The starting design was an antibody Fv modelled against a largely helical face of a STAS domain-containing protein from Methanomicrobiales.

Target sequence: MEITTTEIENIQIIKISGRIDSSTAPDAEETLRGYAQSEEGPVIIDGSELKYISSGGLRVLLTIEKEIAKEGRHIILCSLRPDVEKIFRLTGFSSIFSIHPSIDAAVAHLRG

Starting design: VH: QITLKESGPTLVKPTQTLTLTCTFSGFSLDDDFISASWIRQPPGKALEWLASIILFDEKGYNPSLKSRLTVTKDTSKNQVVLTMTNMDPVDTATYYCARIDPKGHGYWGQGTLVTVSS VL: DIQMTQSPSSLSTSVGDRVTITCRASQDDIKLLAWYQQKPGKAPKLLIYDGDKLASGVASRFSGSGSGTDFTFTISSLQPEDVATYFCQQDAVEPITFGQGTKLEIK

Computed backbone of the complex, before any changes:
């Protein structure tokens, strides 16, 4: 599992590659929290190379969402693969997270 | 095949607390997640969402009814339970449970009519 | 809260006719729109999800389209068994809300 950042139009995009499972979830939480604390806007996650997410990984995302929601901020997910997006829908988490088909769609949502 | 069945009282007096249980059953038992909504329909009127419960006991409530509603689940019994306090005749409705799945609410119970009357 | 307004409230037409029902959301950017069929004394049956996707086991004469605030449900050729009330639903923003329904009858 790898977490990297890029910047598009002065917006930081966090890219998660590989698998978030029980063995990688603690490191994902620490890294994502660090990026979330370094910004004041929404936390944008590019999931185009995210191949798998466990219930532990979903709990990490929920924990970060609850922390930043206290400041009026939210996680925005984009480019999820169909199998991963299906996990969000099956668990009911699609009602919690803003999910977009692409980075461009996510950026457009922020500006509209 | 997944089925849902609502159970509980059909007649409740004003001010009493209503407790309804939704029991899940079916042949696909590899799903560890029970996620469901409670939705009611007064006679001749539109559907009204009451509450949802999803993974990690995350819950949503209709803001207009939130102070009266509690939703819980018992995974050992495959059950979701709705409690609604201080019932009033305007709460007379058919109460449904519906499963949350990738298509939204694709599976519904048959519904149970709850009449609130003196 | 997002209000879903359906049009028309009732419709009477002939077997074989094309039926169109519209649903308008009070807010833009609705992505999780569903259409349900409900017969008297029965639970709603999901027909269309995500605006335009056909639910499993649903006849191909049913379709959905639209985006943003304006959504359309279509029956391409009305059959006798399609007599029912039809509802739209949004699940994009809590609280989940439903249209008031369109009662469909055959002349």
């Amino acid at each position: 599992m790898e977490i990297t950042t890029t910047e598009i139009e002065n917006i930081q995009i966090i890219k998660i590659s590989g698998r978030i499972d029980s063995s990688t979830a603690p490191d994902a939480e620490e890294t994502l929290r660090g990026y979330a604390q370094s910004e004041e806007g929404p936390v944008i996650i590019d999931g185009s190379e995210l191949k798998y997410i466990s219930s532990g990984g979903l709990r990490v995302l929920l924990t970060i969402e609850k922390e930043i929601a206290k400041e009026g901020r939210h996680i925005i997910l984009c480019s999820l693969r169909p199998d991963v997006e299906k996990i969000f829908r099956l668990t009911g988490f699609s009602s919690i997270f803003s999910i977009h088909p692409s980075i461009d769609a996510a950026v457009a949502h922020l500006r509209g | 095949q997944i089925t849902l069945k609502e159970s509980g009282p059909t007649l409740v007096k004003p001010t009493q607390t209503l407790t309804l249980t939704c029991t899940f059953s079916g042949f696909s038992l590899d799903d560890d997640f029970i996620s469901a909504s409670w939705i009611r329909q007064p006679p001749g009127k539109a559907l009204e969402w009451l509450a949802s419960i999803i993974l990690f006991d995350e819950k949503g409530y209709n803001p207009s009814l939130k102070s009266r509603l509690t939703v819980t689940k018992d995974t050992s019994k495959n059950q979701v339970v709705l409690t609604m306090t201080n019932m009033d005749p305007v709460d007379t409705a058919t109460y449904y449970c519906a499963r949350i799945d990738p298509k939204g609410h694709g599976y519904w119970g048959q519904g149970t009519l709850v009449t609130v009357s003196s | 809260d997002i209000q879903m307004t359906q049009s028309p409230s009732s419709l009477s037409t002939s077997v074989g006719d094309r039926v169109t029902i519209t649903c308008r959301a009070s807010q833009d950017d609705i992505k999780l729109l569903a259409w349900y069929q409900q017969k008297p004394g029965k639970a709603p049956k999901l027909l269309i999800y995500d605006g335009d996707k056909l639910a499993s086991g649903v006849a191909s004469r049913f379709s959905g389209s639209g985006s943003g605030t304006d959504f359309t449900f279509t029956i391409s050729s009305l059959q006798p068994e399609d007599v029912a009330t039809y509802f739209c639903q949004q699940d994009a923003v809590e609280p989940i809300t439903f249209g008031q329904g369109t009662k469909l009858e055959i002349k």

All structures were generated by a model, and effects on binding were predicted from them rather than measured. Residues are numbered sequentially along each chain.

In CDR-H2, heavy I54, L55, F56 and E58 covered a mostly hydrophobic target patch that included L58, L62, F93 and I96. Heavy F33 rested on target T91, while heavy P102 and light D50 engaged target R89. Light K31 hydrogen-bonded to target H100. This Fv served as the first working design.

## Mutant 1

Heavy F56→L ranked worse than the working design. The phenylalanine had lain against target S55, L58, R59, L62 and F93, and the mutant could not be placed reliably. Leucine is hydrophobic but probably covered this patch less well than a broad ring.

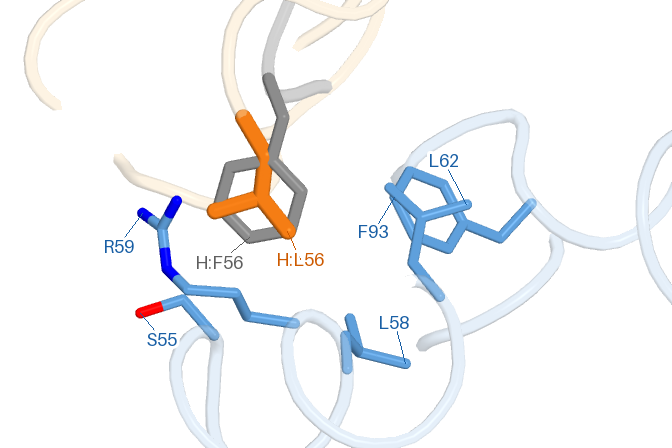
Heavy F56→L beside target S55, L58, R59, L62 and F93, with the old side chain gray, the new one orange and target residues blue. Dashes in these pictures mark polar contacts in a single prediction; only those that persist from model to model count as bonds in the text.

## Mutant 2

Heavy D31→L/I100→W was predicted to bind worse. Heavy D31 in CDR-H1 had made no consistent contact, and heavy I100 in CDR-H3 had only grazed target R89, L90 and G92. Tryptophan may have fitted poorly there, but the mutant's placement was uncertain and the changes were not separated.

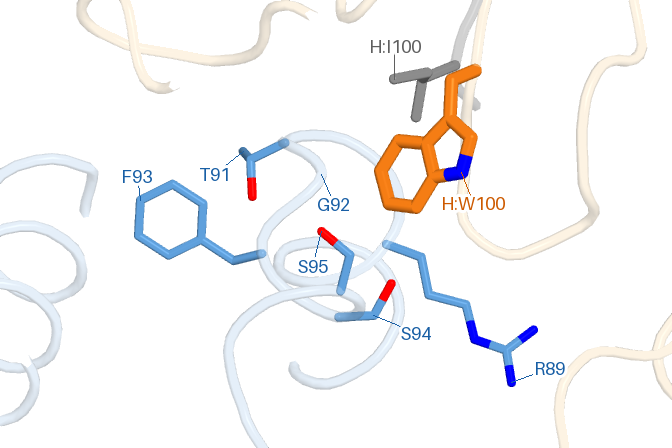
Heavy I100→W overlaid on the earlier pose, near target R89, G92 and S95.

## Mutant 3

The pair heavy F33→L/E58→F ranked worse. It shrank the CDR-H1 side chain touching target T91 and removed a glutamate that had contacted target L62 and I96 and formed a salt bridge with K66. Either loss could have mattered, and no dependable pose emerged.

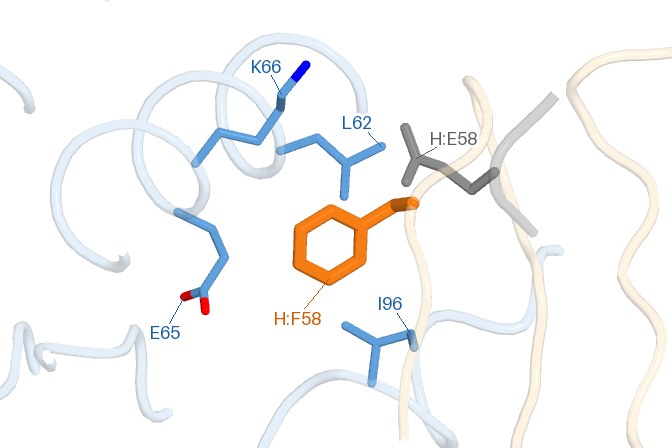
Heavy E58→F with target L62, E65, K66 and I96.

## Mutant 4

With heavy I54→Q/L55→M, predicted binding was worse. Heavy I54 had nestled against target G92, F93 and I96, while heavy L55 had touched target T91 and F93 and shared a backbone hydrogen bond with T91. The new contacts were unresolved, but polar glutamine and flexible methionine may have matched this surface less closely.

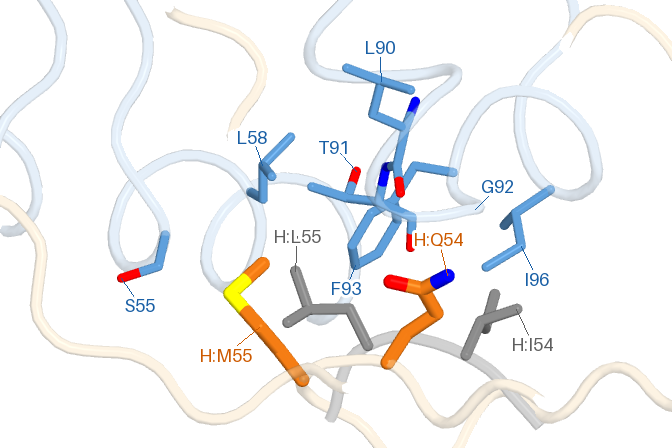
Heavy I54→Q/L55→M with target T91, G92, F93 and I96.

## Mutant 5

The single change heavy I54→N ranked worse and gave no reliable pose. Asparagine put an amide where a hydrocarbon had met target F93 and I96, whose side chains probably offered little to replace its hydrogen bonds with water.

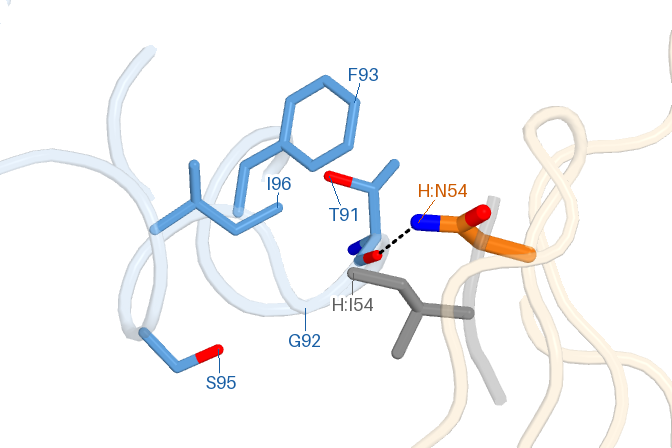
Heavy I54→N beside target G92, F93 and I96.

## Mutant 6

Heavy F56→M was predicted to bind far worse. A flexible chain presumably substituted poorly for the rigid ring against target L58, L62 and F93. With the pose uncertain, contacts did not explain why methionine cost more than leucine.

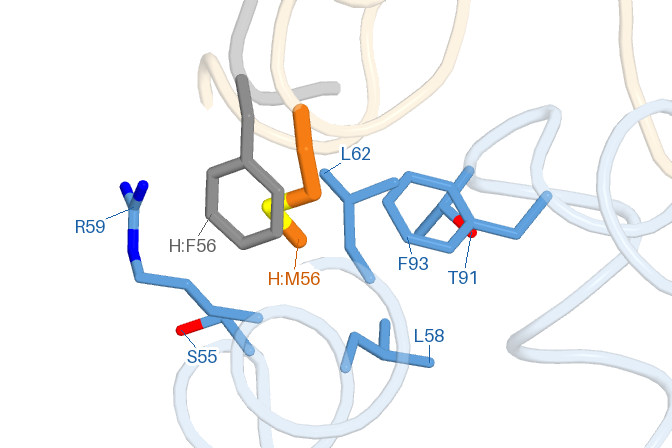
Heavy F56→M overlaid on the earlier pose, with target L58, R59, L62 and F93.

## Mutant 7

Heavy I54→G ranked worse, and its placement was doubtful. Glycine removed the side chain that had met target G92, F93 and I96, and may have loosened the loop. Together with the asparagine result, this suggested a need for nonpolar bulk here.

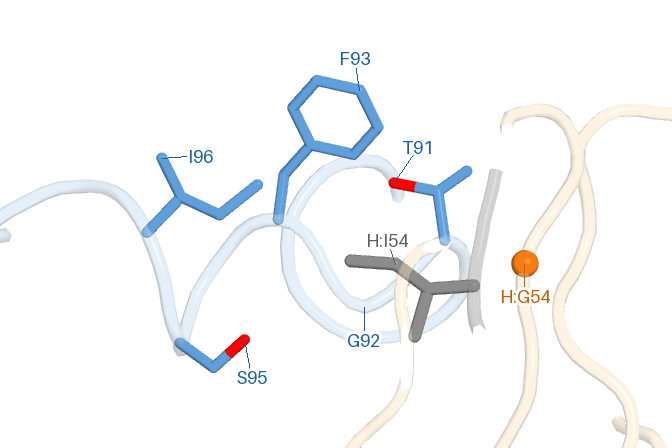
Heavy I54→G near target G92, F93 and I96.

## Mutant 8

The combination heavy I54→N/F56→L was predicted to bind worse, as each change had been alone. Both original residues had touched target F93, so the pair probably weakened the same hydrophobic cluster. No convincing alternative fit appeared.

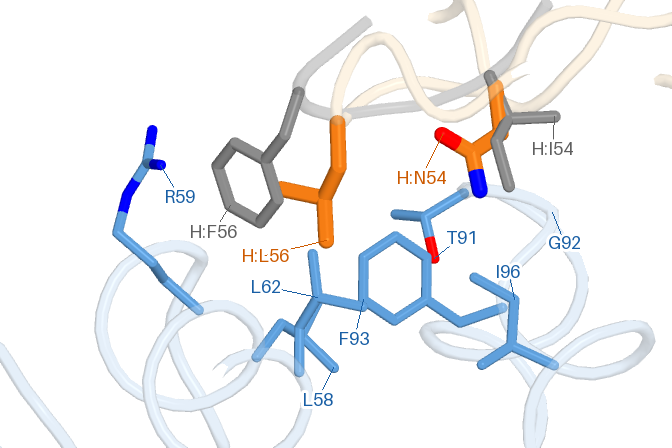
Heavy I54→N/F56→L overlaid on the earlier pose, with target L58, L62, F93 and I96.

## Mutant 9

Heavy I100→Q ranked worse. The isoleucine's marginal contact with target R89, L90 and G92 hardly explained this, and the mutant's contacts were unresolved. Isoleucine may have helped shape CDR-H3 in a way that neither glutamine nor tryptophan reproduced.

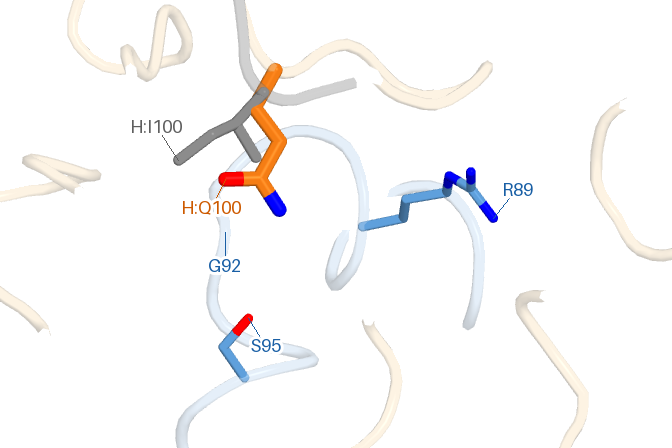
Heavy I100→Q with target R89, G92 and S95.

## Mutant 10

Worse binding was predicted for heavy R99→W/light D50→K. Heavy R99 in CDR-H3 had only brushed target L90, whereas light D50 in CDR-L2 had formed a salt bridge with target R89. Repulsion between lysine and that arginine was a plausible cause, though the charge reversal was not tested alone and the pose was unreliable.

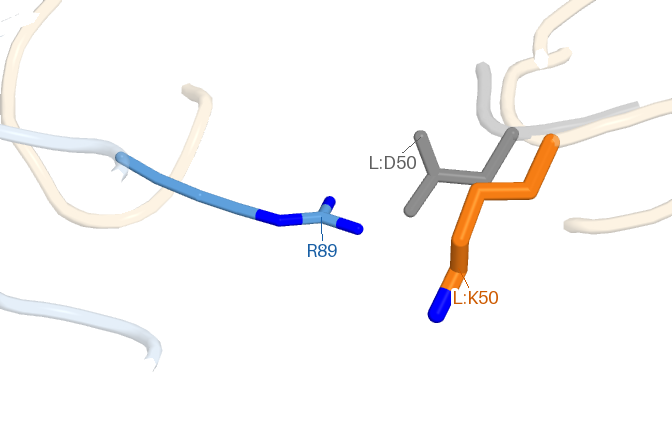
Light D50→K overlaid on the earlier pose, beside target R89.

## Mutant 11

Heavy G60→F ranked better. The glycine in CDR-H2 had made no lasting contact, but the new ring lay against target I96, and heavy P102 gained packing against target R89. Phenylalanine probably extended the loop's coverage of the hydrophobic patch without sacrificing an existing side chain. This mutant became the working design.

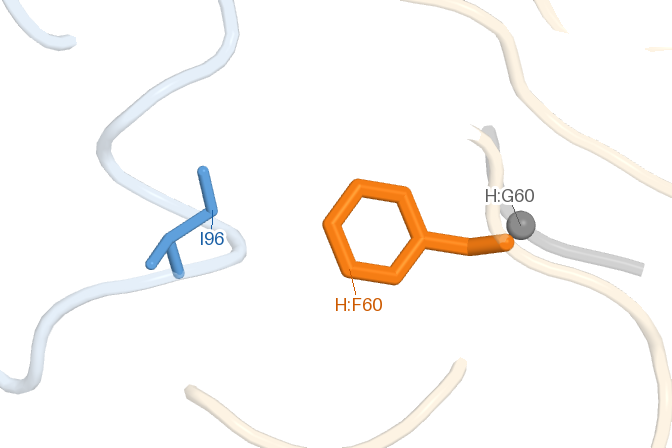
Heavy G60→F beside target I96.

## Mutant 12

Light D29→I/V93→T ranked far worse than the new working design. Light D29 in CDR-L1 had rested against target H109, and light V93 in CDR-L3 had scarcely reached target S95. Losing a carboxylate beside histidine may have hurt, but no trustworthy pose was available to distinguish the two changes.

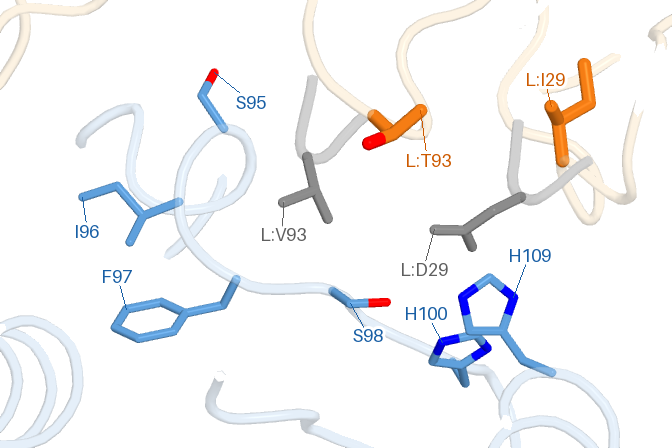
Light D29→I/V93→T with target S95, I96, H100 and H109.

## Mutant 13

Heavy F56→R/R99→M was predicted to bind far worse and could not be positioned with confidence. Arginine at heavy 56 would have brought positive charge toward target R59 and the nonpolar L58 and F93, a likely mismatch. Heavy R99 had made little target contact, but its replacement could also have contributed.

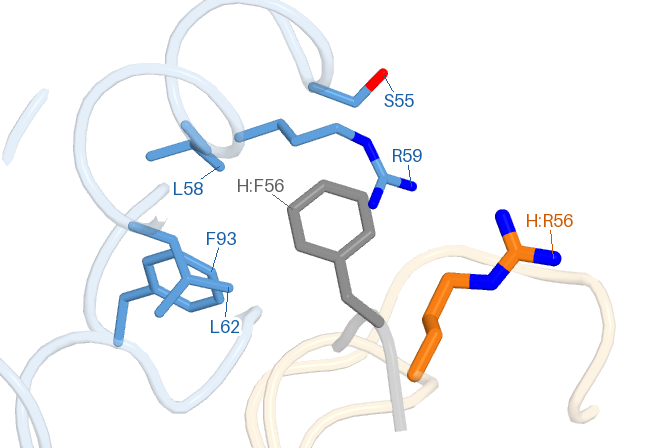
Heavy F56→R overlaid on the earlier pose, with target L58, R59 and F93.

## Mutant 14

Heavy F56→L, repeated with heavy F60 present, ranked far worse and again lacked a dependable pose. The added ring at heavy 60 apparently could not compensate for losing the one against target S55, L58, R59 and F93.

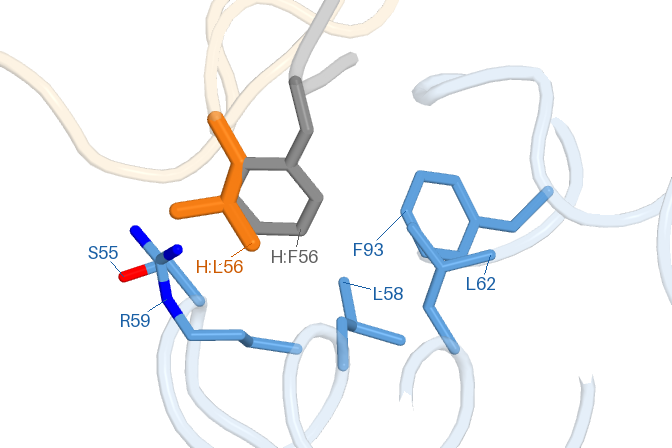
Heavy F56→L with target S55, L58, R59, L62 and F93.

## Mutant 15

On its own, light D29→I was predicted to bind far worse, so a large loss did not require the change at light 93. Aspartate may have offered target H109 a polar partner or supported the shape of CDR-L1. The mutant's uncertain placement left both possibilities open.

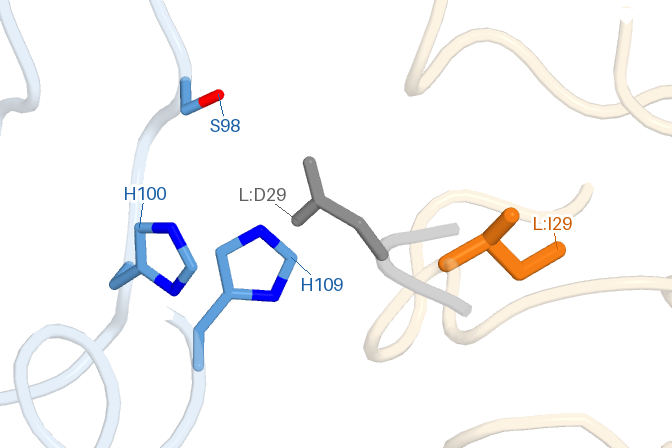
Light D29→I near target S98, H100 and H109.

## Mutant 16

Heavy L55→Y/light D91→S ranked far worse. Heavy L55 had fitted against target L58, T91 and F93, and light D91 in CDR-L3 had hydrogen-bonded to target S95. The bulkier tyrosine may have strained the backbone hydrogen bond to target T91, or serine may have fallen short of S95. Neither change was isolated, and the new contacts were unresolved.

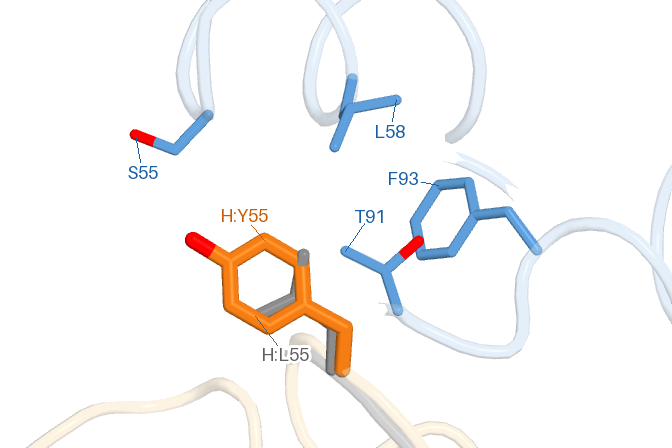
Heavy L55→Y with target S55, L58, T91 and F93.

## Mutant 17

Heavy D31→T/light L32→Y was predicted to bind better, and both changes were kept. Light L32 in CDR-L1 had only skimmed target R89, whereas tyrosine lay against it and hydrogen-bonded to target E85. Heavy F60 gained contact with target S95, and heavy P102 shifted its packing from target R89 to K86. Heavy 31 made no consistent contact before or after. The tyrosine, with a ring suited to arginine and a hydroxyl suited to glutamate, offered a plausible explanation, but neither change was tested alone.

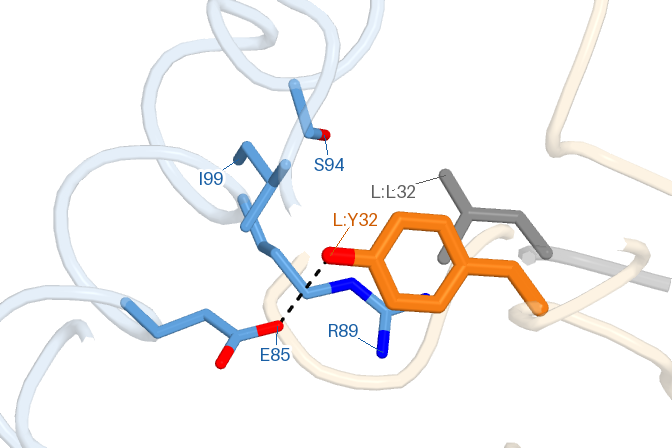
Light L32→Y with target E85, R89, S94 and I99.

## The final design and what the target favored

The best design was mutant 17, carrying heavy D31→T/heavy G60→F/light L32→Y. It ranked far better than the start, and its interface was predicted with moderate confidence.

Final design: VH: QITLKESGPTLVKPTQTLTLTCTFSGFSLDTDFISASWIRQPPGKALEWLASIILFDEKFYNPSLKSRLTVTKDTSKNQVVLTMTNMDPVDTATYYCARIDPKGHGYWGQGTLVTVSS VL: DIQMTQSPSSLSTSVGDRVTITCRASQDDIKYLAWYQQKPGKAPKLLIYDGDKLASGVASRFSGSGSGTDFTFTISSLQPEDVATYFCQQDAVEPITFGQGTKLEIK

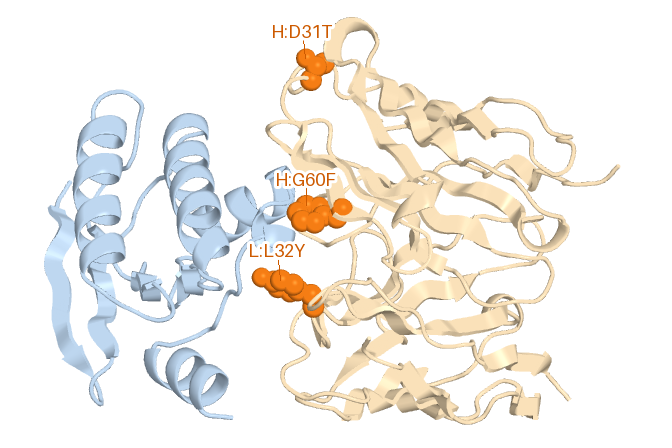
The whole final complex, with the target pale blue, the binder pale orange and side chains that differ from the start as orange spheres.

The predictions favored a largely hydrophobic CDR-H2 over target L58, L62, F93 and I96. This meant a branched nonpolar side chain at heavy 54 and phenylalanine rings at heavy 56 and 60. Leucine at heavy 55 and phenylalanine at heavy 33 covered target T91, although both were changed only in pairs.

Around that core, the predictions favored complementary polar groups: acids at heavy 58 and light 50 for target K66 and R89, and tyrosine at light 32 for target E85 and R89. These preferences also rested on paired changes. Single changes supported keeping heavy I100 and light D29, even though neither was among the final design's main contacts.

The changes to avoid, on these predictions, were removing the ring at heavy 56, placing glycine or a polar residue at heavy 54, and replacing light D29 with a hydrophobic residue. More tentatively, they also argued against enlarging heavy 55 or giving up either salt bridge.